Minibinder design against a helix-turn-helix domain protein from Cyanobacteriota

Target sequence: MSKTFGKRIREARQYKGFSQRDLAALVKVDYTYLSKLENDRAEYPPKEEIIQSLAHHLDLDAYELRDLAGRIAPEDAKVVQELVKTYPKQMPVLFRQMRDNPELAQKFIREATQAESEEE

Starting binder: SNDSKKITLIIILADIVYIIAKEIGEYEDGIFILKHLLKMAEKMPESPQKERAIKVIKSQIKELKQ

Predicted structure:
Amino acid sequence: MSKTFGKRIREARQYKGFSQRDLAALVKVDYTYLSKLENDRAEYPPKEEIIQSLAHHLDLDAYELRDLAGRIAPEDAKVVQELVKTYPKQMPVLFRQMRDNPELAQKFIREATQAESEEE
Amino acid sequence: SNDSKKITLIIILADIVYIIAKEIGEYEDGIFILKHLLKMAEKMPESPQKERAIKVIKSQIKELKQ
């Protein structure tokens, strides 16, 4: 199993001897947001400046952190797998719709991006 | 719009498509959808996040072709 963003951050923080509050103060983020990052529950990956700051204070490769931050979390990947198993007749139909209607992905991403920062 | 958020959503959607393609065994349809997502990523302004998205999606396409 490859490591997640949150696990990588938690391990490095613990190795350095920082509490979550210590690290949050160092990288200038809210304590709650850092906790969500470490548990792979942040809604969006951290901004580039936060990635750079984490890499700096934890002695990590910023490229590795950037890579990990943008991917689906393992537990969420399992949810997707379970959905396929739960709806074995409907999922192929959905997939074919995505194939036949490439604009659906564009619309989804546009609307999700537009609805972003007003929600907590 | 927020370019970083958009690129992140492209990557997440690509991950979901990849998982579904493998689970239902529809590799050709998965490749087709991923190629469209790759084109969306390629149209984004240059950034490290864009480079990562392109690498991830290309890797997923290669995996499904094998």

All structures and changes in binding described here are computed predictions, not measurements.

1. Basically, L9K with I12K pushes predicted binding downward, so the starting binder remains the working design. In binder helix 1, L9 rests against target I109 and A112. K9 keeps both and forms a salt bridge with target E116, but binder K5 gives up its own bridge to E116 for one to E120. K12 presses against target G70 and R71, which I12 only grazes. Placing a positive charge beside an arginine may be part of the cost.

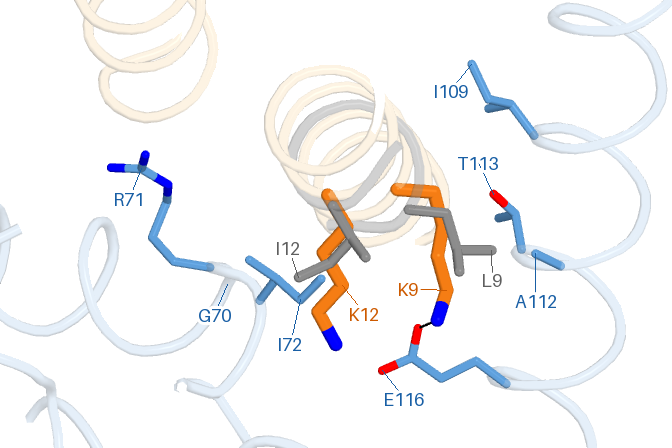
L9K and I12K near target G70, R71, I109, A112 and E116, with old side chains gray, new ones orange and target residues blue. The close-ups each come from a single predicted structure, whose polar contacts are dashed; the description keeps to bonds found in a majority of the models.

2. Flagging I24L with R52V: predicted to be tighter than the working design. At the end of binder helix 1, L24 keeps the isoleucine's contacts with target P92 and F95 and also reaches V84. In helix 3, R52 pairs with target D67 but lies close to the like-charged R71, whereas V52 sits against target A69. Fuller hydrophobic contact, relief of repulsion or both may outweigh the lost polar bonds, including those from binder D15 to target R71 and I72. Both replacements are carried forward.

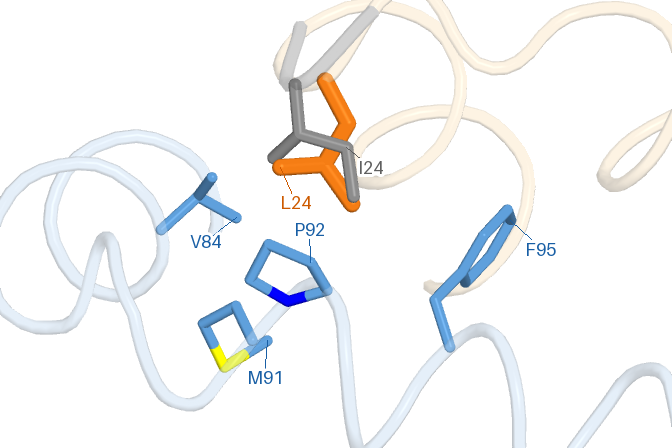
I24L among target V84, M91, P92 and F95.

3. H36F with K58Y is expected to make the binder bind the target worse. In helix 2, F36 keeps the histidine's contact with target P102 and adds E103, an acidic neighbor that may suit a nonpolar ring poorly. In helix 3, K58 brushes target Y44, while Y58 finds no lasting partner. Binder K55 also loses its hydrogen bonds to the target backbone at D40 and A42. The candidate is dropped.

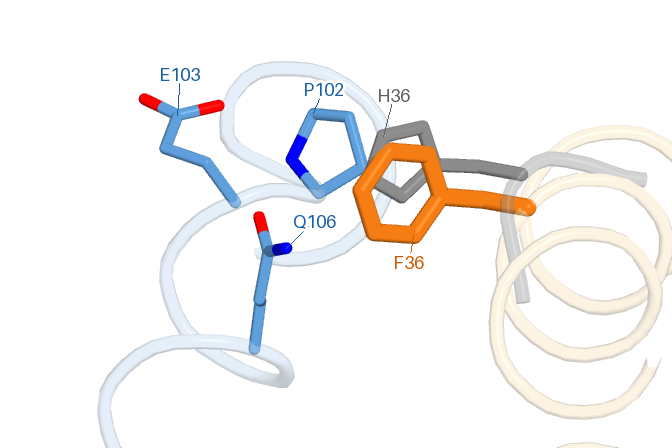
H36F beside target P102, E103 and Q106.

4. The candidate with L9Q, L13A, Q49I and K62R, set against the working design, is predicted to be a much weaker binder. Q9 trades the leucine's nonpolar contacts for hydrogen bonds to target T113 and E116, and A13 touches target I109 where L13 meets A105. R62 loses the lysine's contact with target Y44, and binder position 49 has no stable partner either way. The binder shifts on the target, perhaps because alanine underfills the space left by L13. None of the four is kept.

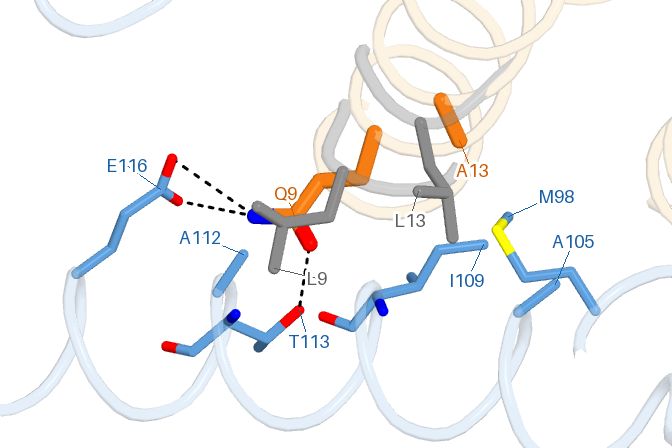
L9Q and L13A near target A105, I109, T113 and E116.

5. After E23T, D29W, G30V and K58E, predicted binding deteriorates sharply. In the working design, E23 lies against target Q81 and V84, D29 touches target F95 and forms a salt bridge with R99, and G30 and K58 skim target F95 and Y44, respectively. The candidate cannot be placed reliably, so its contacts are unknown. Removing the bridge and crowding F95 are plausible causes, and the working design stands.

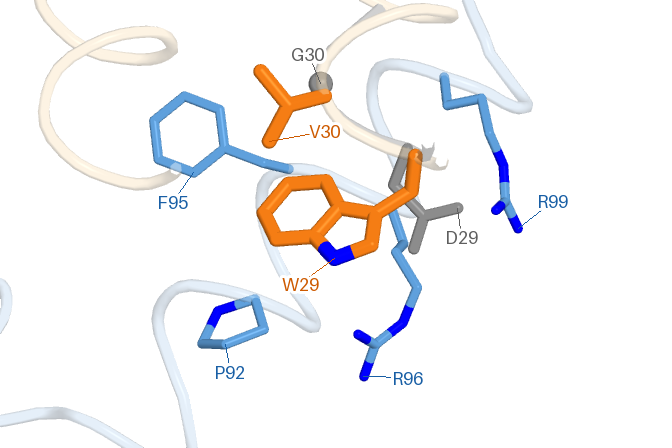
D29W and G30V with target P92, F95, R96 and R99.

6. Basically, L9N with Q60N pushes modelled binding upward. N9 leaves the leucine's partners, target I109 and A112, and hydrogen bonds to T113 and E116, while binder L13 and M40 take up contact with I109. N60 only grazes target R71, and Q60 has no regular partner, so N9 seems the likelier contributor. Glutamine bonds to the same residues in candidate 4, which suggests that these bonds cannot make up for losses elsewhere. Both replacements join the working design.

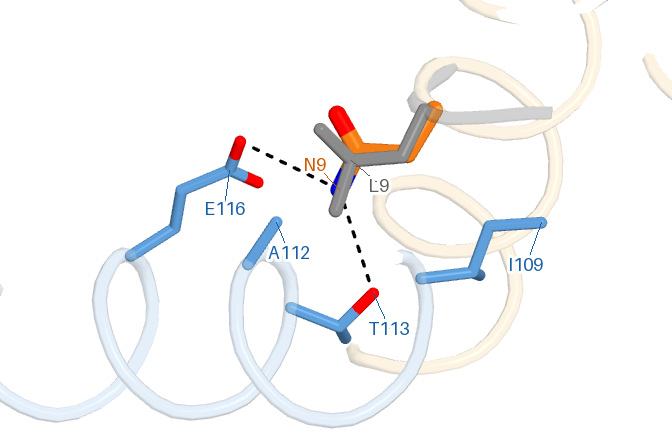
L9N facing target I109, A112, T113 and E116.

7. Flagging D15N, I20V, F32T and M40I: computed to be tighter than the working design. N15 stays against target I72 and adds a hydrogen bond to the backbone of G70, possibly because its amide can donate one where aspartate cannot. The smaller V20 retains target V84, M91 and F95, and T32 retains R99. I40 adds target A105 to the methionine's Q106 and I109, and binder L13 now reaches target M98. No single replacement can take the credit, and all four are kept.

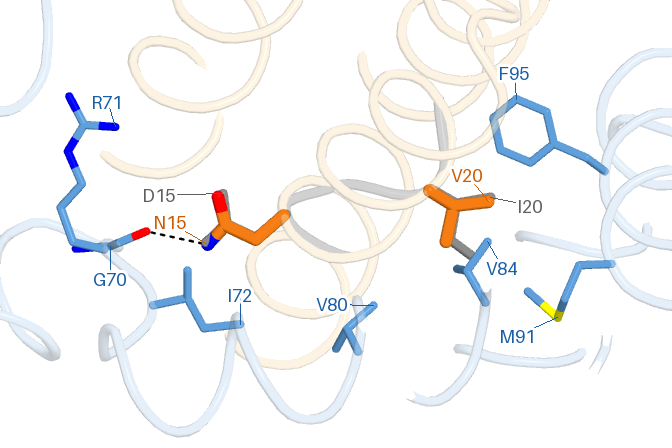
I20V and D15N with target G70, I72, V84, M91 and F95.

8. A21L with K55R is predicted to make the binder bind the target worse. L21 touches target F95 as the alanine does, and R55 reproduces the lysine's contact with target E43 and its backbone bonds to D40 and A42. The losses lie along helix 1, where binder V17, V20 and E23 part from target F95, M91 and Q81, respectively. The larger leucine may be propping the helix away. Neither replacement is retained.

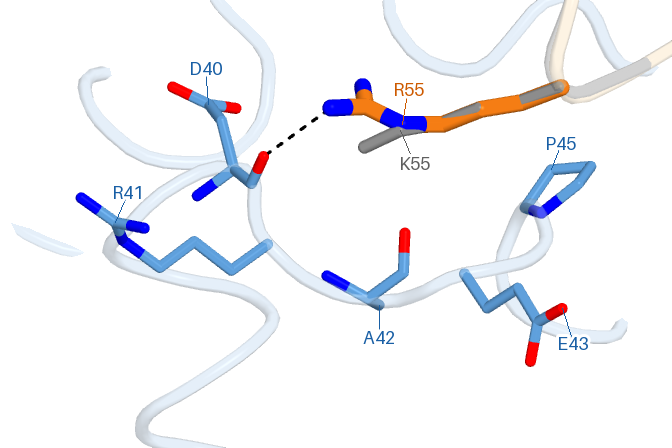
K55R beside target D40, A42 and E43.

9. The candidate with N2L, K6I, N9H and I40M, set against the working design, is modelled as a roughly equivalent binder. L2 gives up a hydrogen bond to target S117, and binder position 6 moves from target I109 to T113. H9 keeps the bond to T113 and loses the one to E116, but its ring meets target I109 and A112. M40 has the same partners as I40. Gains and losses appear to cancel, and the working design is unchanged.

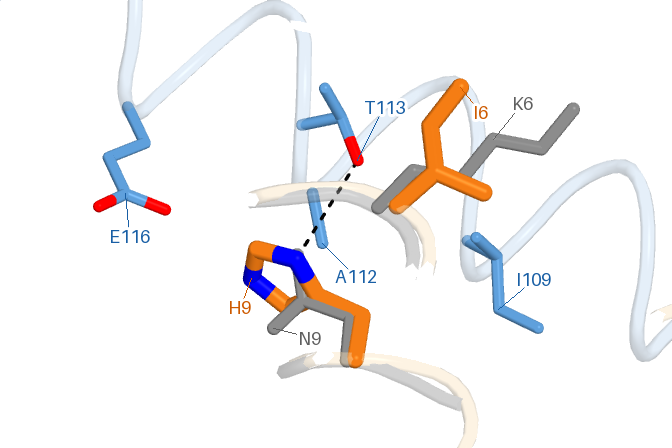
N9H and K6I near target I109, A112, T113 and E116.

10. After I11T, V17E, D29N and V56Y, computed binding deteriorates greatly. No dependable arrangement of the complex emerges, so only the old contacts offer clues. Binder V17 lies on target F95, where a glutamate would probably be costly to bury, and N29 lacks the charge that pairs with target R99. Binder I11 and V56 both meet target G70, with V56 also on P45, and a tyrosine may not fit there. The candidate is set aside.

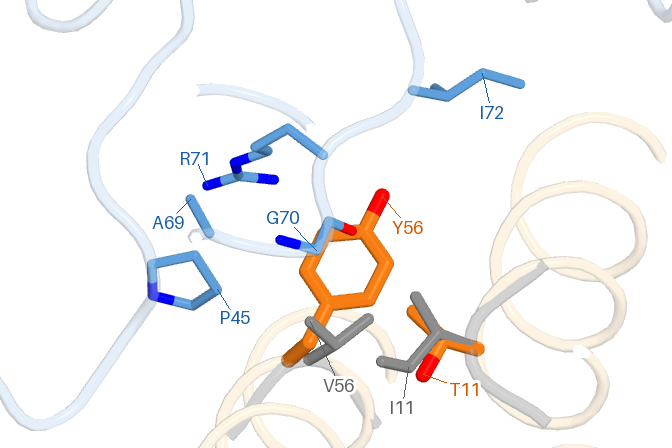
V56Y and I11T laid onto the earlier design's pose, near target P45, G70 and R71.

11. Basically, the combination of N2Q, I16L, A21V and G30L pushes predicted binding far downward. Q2 loses the hydrogen bond to target S117. L16 adds target F95 to its contact with V80, V21 loses F95, and L30 reaches target F95 and R96 from where glycine scarcely makes contact. Farther off, binder K5, N9 and I10 let go of target E120, E116 and I109, respectively. Extra bulk around F95 may unseat the other end of helix 1. Nothing is carried forward.

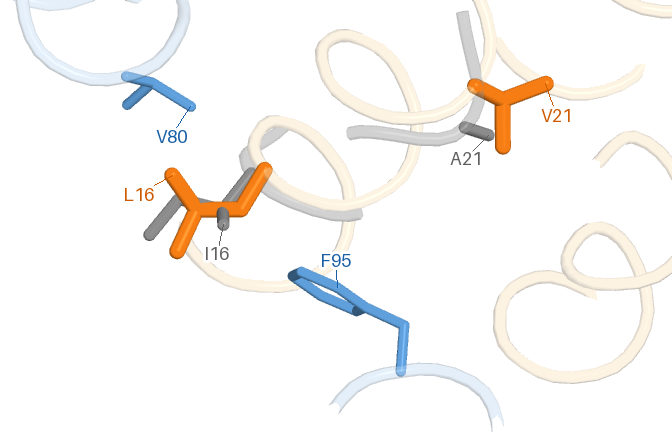
I16L and A21V with target V80 and F95.

12. Flagging I10R with S59D: predicted to be much looser than the working design. R10 exchanges the isoleucine's hydrophobic contact with target I109 for a hydrogen bond to Q106. In helix 3, D59 keeps the serine's contact with target Y44 and adds P45 and a salt bridge to R71. These gains apparently fail to repay the loosening of helix 1, where binder K6, N9 and L13 lose target I109, E116 and M98, respectively. The pair is dropped.

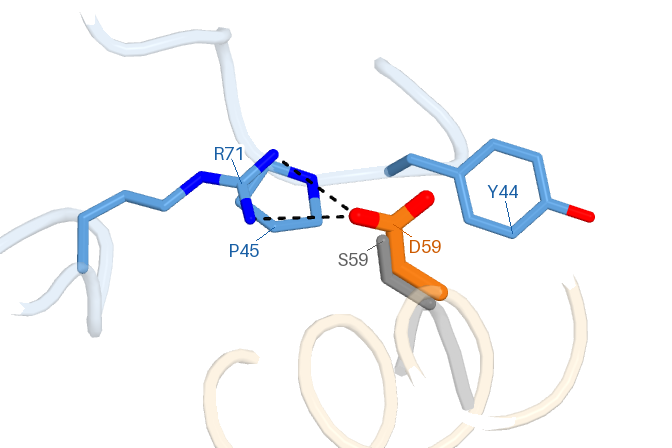
S59D beside target Y44, P45 and R71.

13. N2L with I11W is expected to leave the binder binding the target about as before. L2 rests on target T113 in place of the asparagine's bond to S117. W11 spreads across target D67, G70 and R71, where I11 meets only G70, while binder L13 loses target M98 and binder I19 loses target I72. Position 11 seems to have room for a large ring, but the pair brings no net gain and is not adopted.

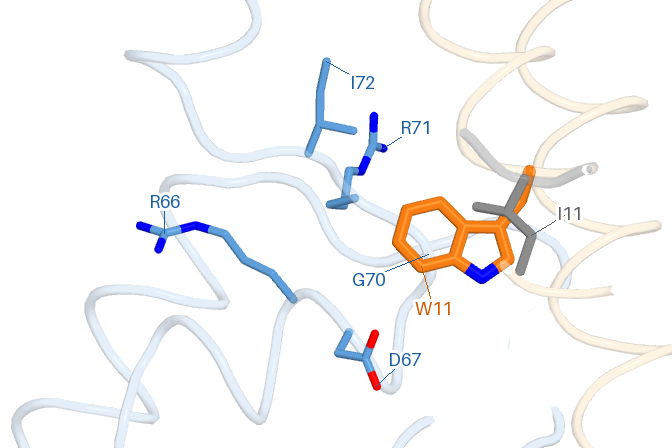
I11W alongside target D67, G70 and R71.

14. The candidate with N15Y, G30S, I33G and S59I, set against the working design, is predicted to be a far weaker binder. Its position on the target is too uncertain to read new contacts. Glycine removes the binder side chain that lies against target F95, M98 and R99, and may also destabilize helix 2. Y15 removes the amide that bonds to target G70, while S30 and I59 add bulk near target F95 and Y44. Any of these could contribute, and none is kept.

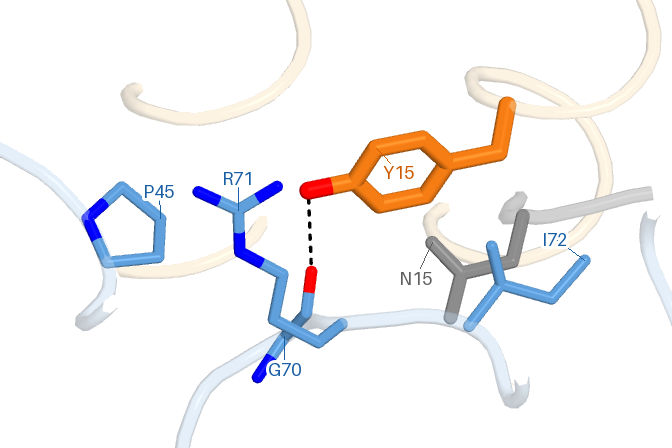
N15Y near target P45, G70, R71 and I72.

15. After N15G, E26D, D29Q and I33F, modelled binding deteriorates severely. G15 loses target G70 and I72, and the shorter D26, in the loop after helix 1, hardly reaches target F95. Q29 still touches target R99 but lacks the salt bridge and the contact with F95. F33 keeps the isoleucine's partners and adds target A105, which apparently cannot offset these losses. The working design stays.

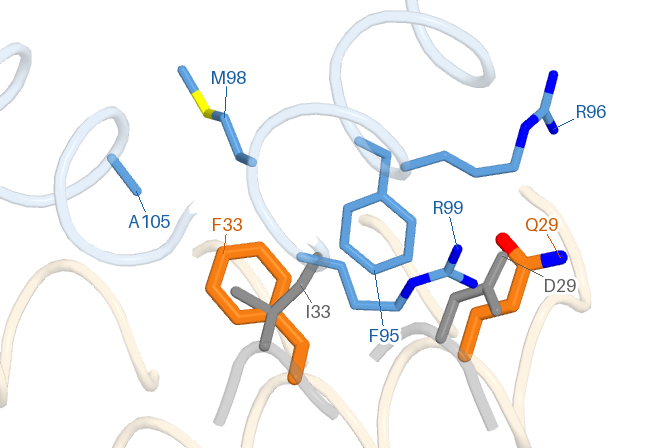
I33F and D29Q with target F95, M98, R99 and A105.

16. Basically, D29W with V56I pushes predicted binding steeply downward. W29 keeps target F95 and R99 and adds M98, but cannot form the aspartate's salt bridge. I56 adds target R71 to the valine's P45 and G70. Meanwhile, binder N9 loses its bonds to target T113 and E116, and binder K6 leaves target I109. The missing charge or displacement by the larger side chains could be responsible. Neither replacement is kept.

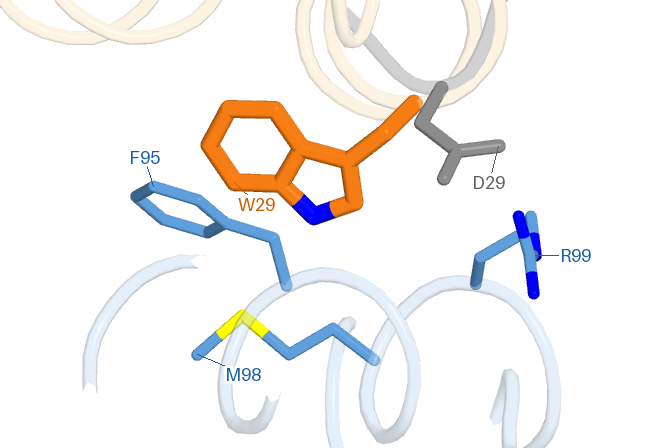
D29W near target F95, M98 and R99, with the old binder laid onto the new pose.

The best design overall is candidate 7, which carries L9N, D15N, I20V, I24L, F32T, M40I, R52V and Q60N. It is predicted to bind far better than the starting binder, and its interface is modelled with confidence.

Final binder: SNDSKKITNIIILANIVYIVAKELGEYEDGITILKHLLKIAEKMPESPQKEVAIKVIKSNIKELKQ

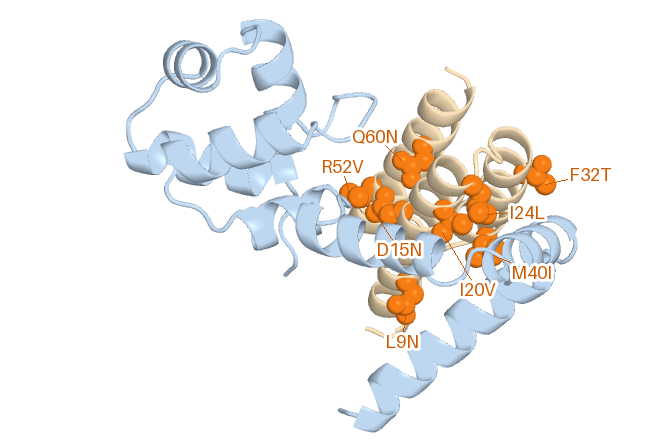
The final complex, with the target pale blue, the binder pale orange and side chains that differ from the start as orange spheres.

The predictions favor a binder that covers two hydrophobic areas of this target with small or medium aliphatic side chains. Binder I16, V17, I19, V20, A21, L24 and I33 cover the area around target V80, V84, M91 and F95, while binder I10, L13 and I40 cover the one around target A105 and I109.

Around these areas, the favored polar groups are a short amide at binder position 9 for target T113 and E116, another at 15 for the backbone of target G70, and an aspartate at 29 for target R99. In helix 3, the best design has a neutral V52, a compact V56 against target P45 and G70, and K55 bonded to the target backbone at D40 and A42.

Because every candidate combines replacements, advice on single positions is an inference. The predictions disfavor enlarging binder positions 21, 30 or 56, cutting back 13, 15 or 33 to alanine or glycine, placing a charge at 10 or 17, and replacing D29. A new salt bridge or a broader contact offers no assurance of better predicted binding when helix 1 loses its existing contacts.